Mutating a minibinder against a Sphingobacteriaceae sigma-70 factor

The binder covers a helical surface of its target, a sigma-70 family RNA polymerase sigma factor from Sphingobacteriaceae, where aromatic and aliphatic patches lie among charged side chains.

Target sequence: MKTKLELAQLWNCALGGDVRAFGIIHDALYPSVYRSVLKLTKDEDVASDLVQDLFVRMWIKRSKIGDIDCVNQYFMVSAKSIVFNHLKKMSVFTVSLHETSSTLCDPSPEKEMIERETDLLHIKNFKTALSNLPDRQREVLLMKYHLGYSYCEIEAKTGIRYQSIANHLYRATIKLKSDLGKVAKPGKYFTLA

Starting binder, 63 residues: MKKKKKSKKEDEFDFYLYLLIQTFKLFEIFEKKSSKSEKAQKIFQKLIKRIRYLIRKIIKILE

Structure prediction before any mutation:
């Protein structure tokens, strides 16, 4: 378990853009945040989604939030706020459809099957895209995003110059965006700046 | 190679990609283990749902 001081130090690193430090905060807090959210939502899938949204929001808003004295408490309070807003949206969910003969619009095996097939296709696309990266690009990408190394750490471990690391990561990112975007729409490829 | 501040979209993409790659490596491990125990199968199914969500978010950023 990370101490209050350790979490605060990691948060300060994250304020400077250190995604690995924020990943450590995520892993340290996820179990307690998830349990709290699950207790309120009583739905494992909703809880998982909301907790992921929380951490992404905290990352995006980190500069606006600034220093945090008690990181654990801040995240716990923020998690409760996200759950409350989610439950509010659900309470407005009532729809009355008097004109339709179909009374079972909500539970749709066809809709669930389509979503599952789309999800499996996305996972397969990502797996293929990662496998199809040139060896050096895949190596550098995994060092950065799987192992959490900084550019300097990658340079020290591989001997690849900083500019070349940046180019490998940029090219890997562009290829992943292209490969993942093929599932969405072909027109997306024509809007690159 | 010019250094510049990352936009909010680039920051969002970076963290989603980080989470996706972390989760995908676990997915590959549990894909191999899922037939061996009910606990491993349950974890594997949760990883699929997490990956689904992360990929959908990344695709939305690309729009």
């Amino acid at each position: 378990m990370k101490t209050k001081l350790e979490l605060a130090q990691l948060w300060n690193c994250a304020l400077g853009g250190d995604v690995r430090a924020f990943g450590i905060i995520h892993d340290a807090l996820y179990p307690s945040v998830y349990r709290s959210v699950l207790k309120l939502t009583k739905d494992e899938d909703v809880a998982s989604d909301l907790v992921q949204d929380l951490f992404v929001r905290m990352w995006i808003k980190r500069s606006k939030i600034g220093d945090i004295d008690c990181v654990n408490q801040y995240f716990m309070v923020s998690a409760k706020s996200i759950v409350f807003n989610h439950l509010k949206k659900m309470s407005v969910f009532t729809v009355s459809l008097h004109e339709t003969s179909s009374t079972l619009c909500d539970p749709s095996p066809e809709k669930e099957m389509i979503e599952r097939e789309t999800d499996l296709l996305h996972i397969k696309n990502f797996k293929t895209a990662l496998s199809n990266l040139p060896d050096r690009q895949r190596e550098v990408l995994l060092m950065k995003y799987h192992l959490g190394y900084s550019y300097c750490e990658i340079e020290a471990k591989t001997g690849i110059r900083y500019q070349s690391i940046a180019n490998h990561l940029y090219r890997a990112t562009i290829k992943l965006k292209s490969d993942l975007g093929k599932v969405a729409k072909p027109g997306k490829y024509f809007t690159l700046a | 190679m010019k250094k510049k501040k990352k936009s909010k979209k680039e920051d969002e993409f970076d963290f989603y990609l980080y989470l996706l790659i972390q989760t995908f490596k676990l997915f590959e491990i549990f894909e191999k283990k899922s037939s061996k125990s009910e606990k491993a199968q349950k974890i594997f199914q949760k990883l699929i749902k997490r990956i689904r969500y992360l990929i959908r978010k990344i695709i939305k950023i690309l729009e």

All structures and binding changes here are computed, with nothing measured in a lab. Each mutant is made from, and compared with, the best design so far, called the reference. Residues belong to the binder unless marked as the target's.

1. Does the L17E/F27L mutant gain or lose affinity compared with the starting design? Prediction: It loses a great deal. In the first helix, L17 lay against target Y145 and F27 against target I123; the mutant cannot be placed reliably. A carboxylate in a nonpolar contact may be costly, but the two mutations are not separated.

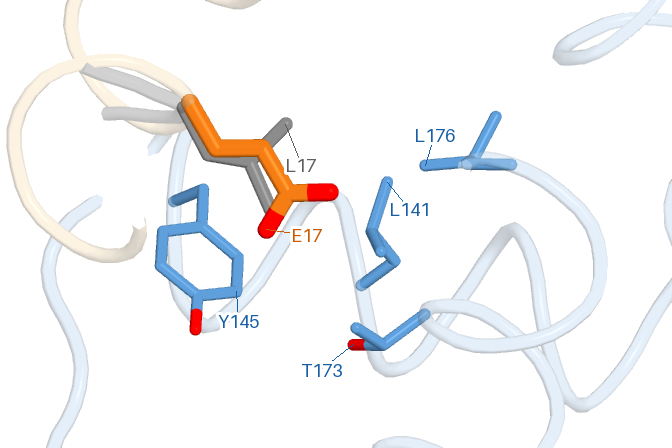
L17E overlaid on the earlier pose near target L141, Y145, T173 and L176, with the old side chain gray, the new one orange and target residues blue. Only one of the repeated predictions is pictured each time, with dashes for its possible hydrogen bonds; a bond that most other predictions lack is treated as absent in the text.

2. After Y16F/E31R/R52V, does the binder attach better than before? Prediction: No, it attaches less well. Y16 touched target V56, while E31 and R52 formed salt bridges with target K127 and D119. Removing both charge pairs could explain the loss, though there is no dependable pose to check.

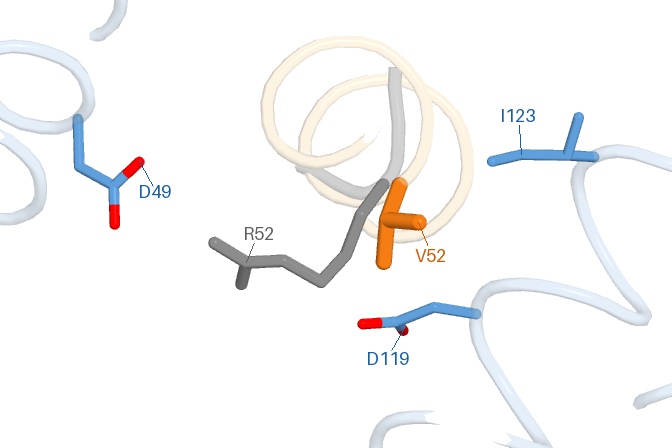
R52V overlaid on the earlier pose, with target D49, D119 and I123.

3. Does the binder bind better with E31M/R56N/E63K? Prediction: No, worse. Methionine cannot keep E31's salt bridge to target K127. R56 only grazed target D119 and H122, and E63 had no lasting contact. The mutant's placement is uncertain, and so is the cause.

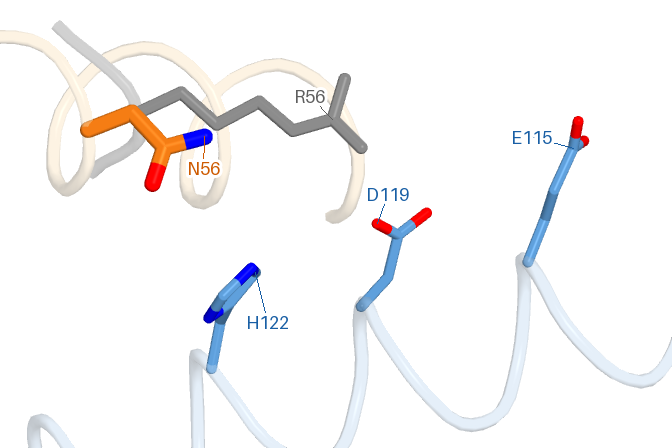
R56N beside target E115, D119 and H122.

4. In what direction, if any, would I48A/R56E move binding? Prediction: Upward, and this mutant becomes the reference. In the second helix, I48 rested on target I123, whereas alanine only brushes target D119 and I123; E56 skims target H122. R50 gains contact with target Y30, and R52 with target H122, so the pair may let neighboring side chains settle closer.

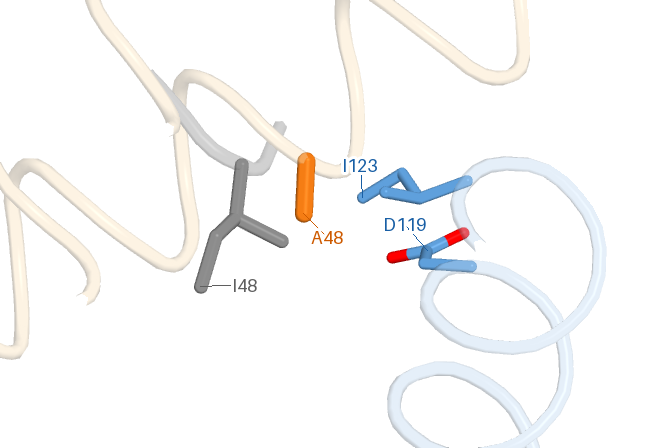
I48A beside target D119 and I123.

5. Which way does E12A/L54Y/K57R shift affinity? Prediction: Upward; affinity likely rises, and all three are kept. A12 still meets target I60, and the larger Y54 lies against target Q52, which leucine hardly reached. That packing may help offset the loss of two links to target D53: K57's salt bridge and Y53's hydrogen bond.

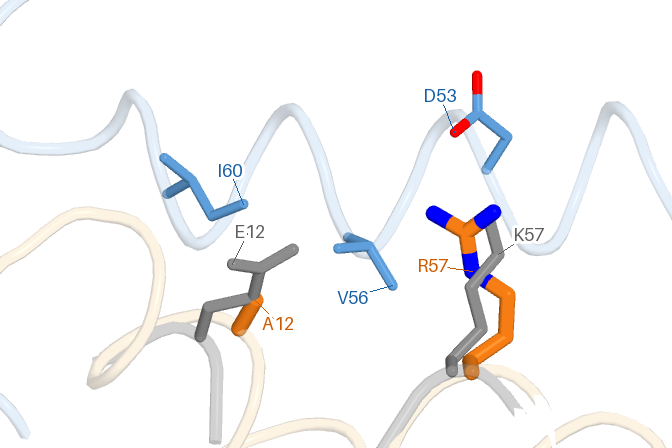
E12A and K57R with target D53, V56 and I60.

6. What does F15S/I59F do to target engagement? Prediction: Probably weaker engagement. F15 nestled among target F22, F55, V56 and W59, where serine holds no steady contact. F59 reaches beyond target L180 to its neighbors, but the binder shifts and D11 loses its bonds to target W59 and R62. Emptying the hydrophobic site is a plausible cause.

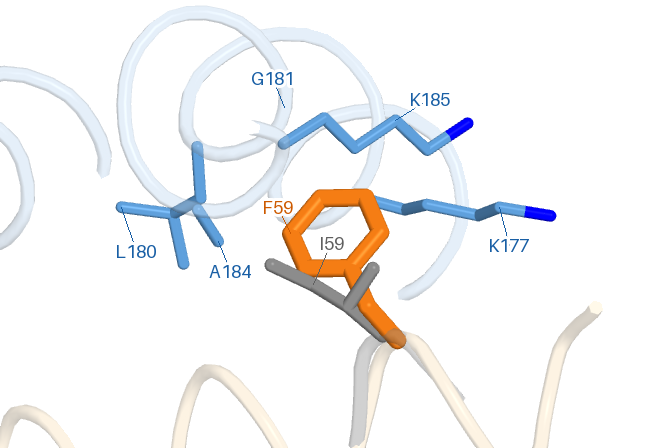
I59F near target K177, L180 and A184, with the old binder overlaid on the new pose.

7. Does Y18W/Q22F gain or lose affinity against the reference? Prediction: It loses heavily. Y18 spanned target V19, R20, G23 and Y145; tryptophan keeps only the last. Q22 hydrogen-bonded to the backbone of target Y145 and H146, which a phenyl ring cannot do. The binder moves, leaving F22 grazing target Q52. Either mutation could be responsible.

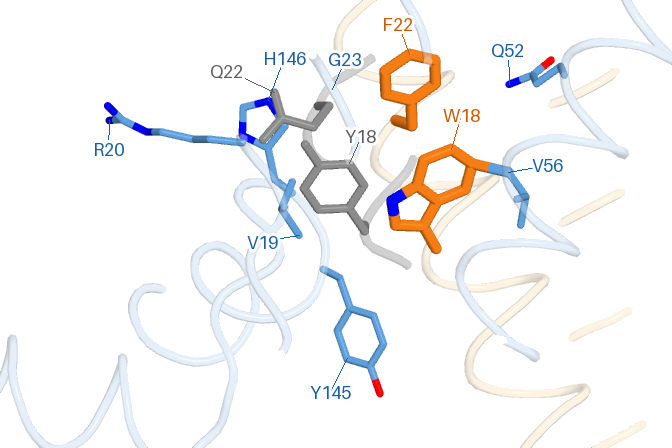
Y18W and Q22F with target V19, G23, Q52, Y145 and H146.

8. After Q41E, does the binder attach better? Prediction: No, about as before, and Q41 stays. Neither side chain at this second-helix position keeps in touch with the target, which probably explains why the added charge matters little.

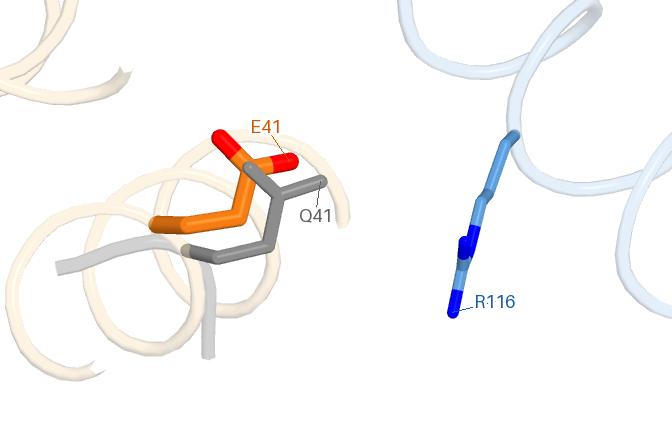
Q41E with target R116.

9. Is binding better with D11L/E31W? Prediction: No, worse. L11 retains the backbone hydrogen bond to target W59 and the contact with target I60, but gives up the salt bridge to target R62. W31 loses the bridge to target K127 and finds no replacement. Nonpolar side chains seem a poor trade at one or both sites.

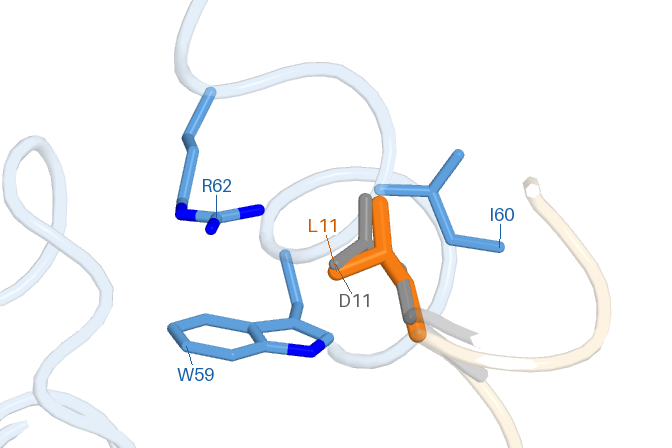
D11L beside target W59, I60 and R62.

10. In what direction, if any, would Y18W/F27L move binding? Prediction: Sharply downward. The contacts do not readily explain this: W18 fits among target V19, F22, G23, H26 and Y145, even adding a hydrogen bond, and L27 still meets target I123, although F24 no longer does. Each mutation appeared in an earlier steep loss, but never alone.

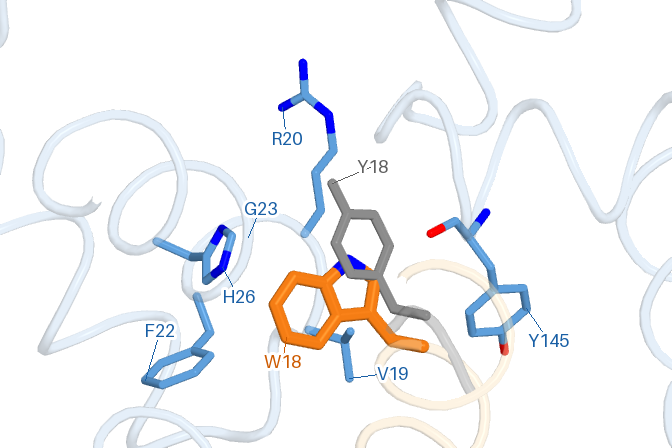
Y18W among target V19, F22, G23, H26 and Y145.

11. Which way does D14E shift affinity? Prediction: Upward, so E14 joins the reference. This first-helix position keeps its hydrogen bond and packing with target Y145 and now also touches target V19. The extra methylene apparently adds reach while preserving the carboxylate's partnership with the tyrosine.

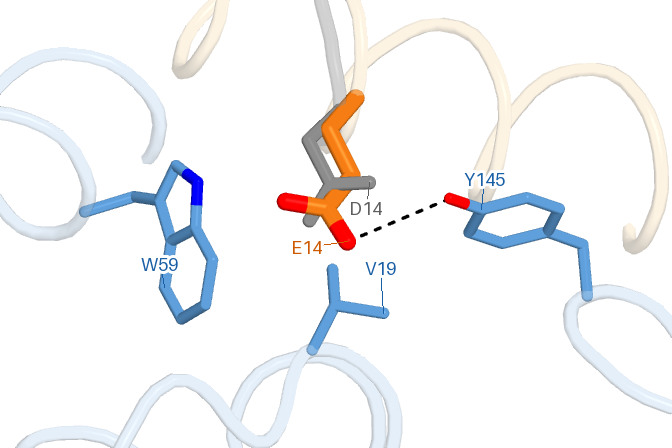
D14E beside target V19, W59 and Y145.

12. What follows from K8D/F44I for target engagement? Prediction: Probably stronger engagement, and both carry forward. D8 lies against target I60 as lysine did, while I44 drops a faint contact with target L120. These contacts offer no clear reason for the gain. The salt bridges from E31 to target K127 and K49 to target D45 disappear, suggesting that neither is essential.

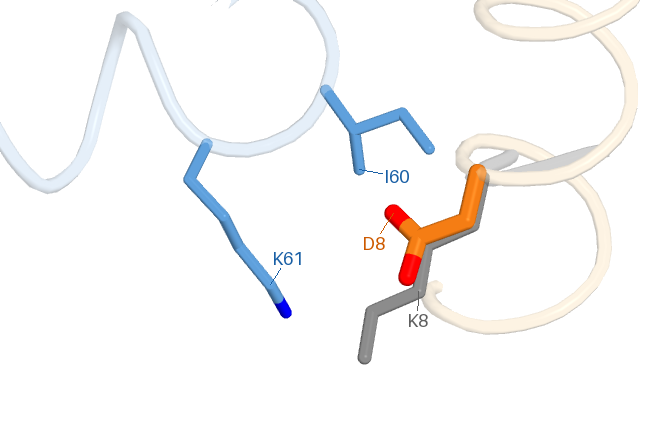
K8D beside target I60 and K61.

13. Does the L20Q mutant gain or lose affinity? Prediction: It loses a great deal. Both side chains, midway along the first helix, touch target F126. Glutamine brings a polar amide to that aromatic ring, probably shedding water without a compensating hydrogen bond.

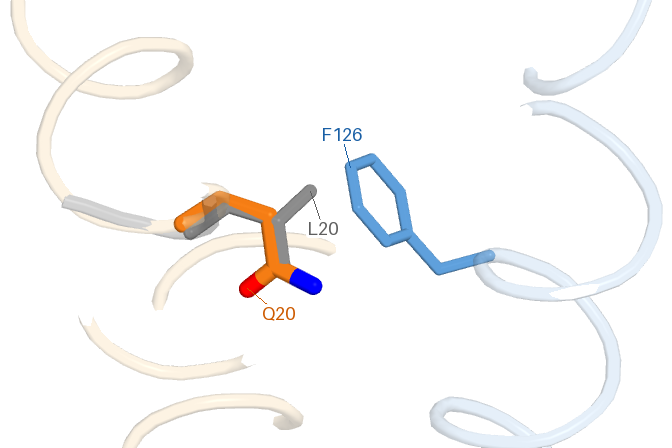
L20Q beside target F126.

14. After F27Y/I55M, does the binder attach better? Prediction: Yes, it attaches better, and this is the new reference. Y27 keeps a ring against target I123. I55 met target H122, whereas the longer, flexible methionine also reaches target F126 and L180. That wider packing may help, but the gain could equally come from tyrosine.

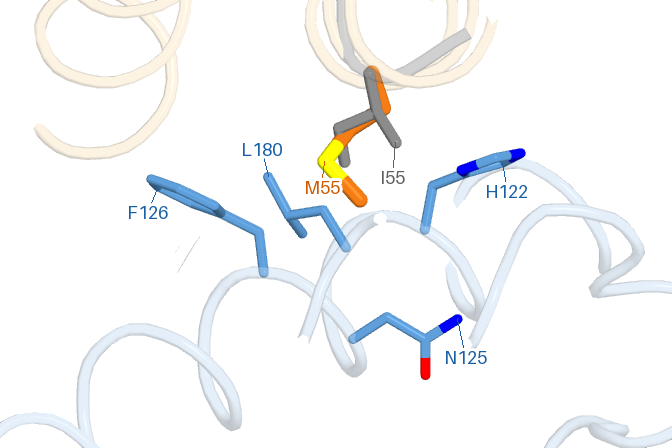
I55M among target H122, N125, F126 and L180.

15. Does the binder bind better with E10L? Prediction: No, worse. E10, early in the first helix, formed a salt bridge with target K177, which leucine scarcely touches. The lost charge pairing is the likely reason; Y16 also parts from target Q52.

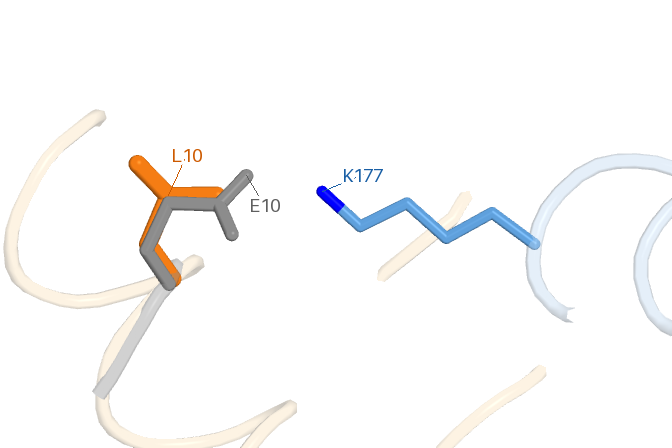
E10L beside target K177.

16. In what direction, if any, would S35I/M55S/I59S move binding? Prediction: It stays about level, and the reference stands. Loop position 35 has no steady contact either way. S55 keeps only target H122, and S59 largely gives up the packing against target V183 and A184. New contacts may compensate: R52 pairs with target E115, and I58 meets target L180.

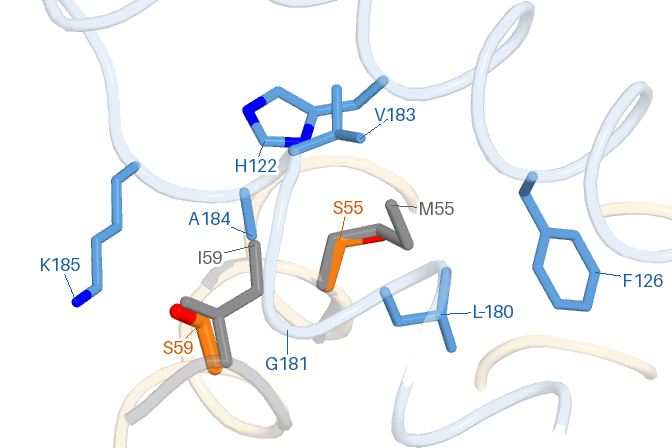
M55S and I59S with target H122, F126, L180, V183 and A184.

The best design overall is mutant 14, which carries K8D/E12A/D14E/F27Y/F44I/I48A/L54Y/I55M/R56E/K57R. It is predicted to bind far better than the start, with a confidently modelled interface.

Final sequence: MKKKKKSDKEDAFEFYLYLLIQTFKLYEIFEKKSSKSEKAQKIIQKLAKRIRYYMERIIKILE

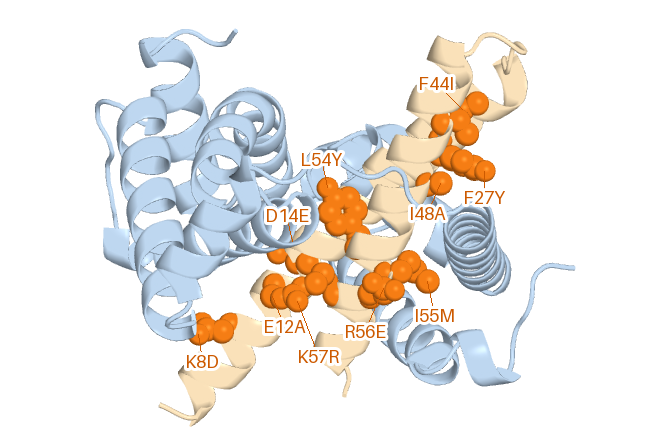
The final complex, with the target pale blue, the binder pale orange and side chains that differ from the start as orange spheres.

The predictions favor a hydrophobic face on the first helix: F15 among target F22, F55, V56 and W59, L17 on target L176, and L20, I21 and F24 around target F126. They also favor tyrosine at 18 and an aromatic ring at 27, against target I123. Around this core, the preferred polar side chains have specific partners: E10 with target K177, D11 with target R62, E14 with target Y145, and Q22 with the backbone of target Y145 and H146. Single mutations support L20, E10 and E14; the rest is inferred from contacts or combined mutations.

The second helix pairs R52 with target D119 and appears more tolerant, accepting small side chains at 48, 55 and 59. The predictions argue against putting polar groups into the first helix's hydrophobic face, replacing the polar side chains at 10, 11 or 22 with nonpolar ones, and combining tryptophan at 18 with leucine at 27.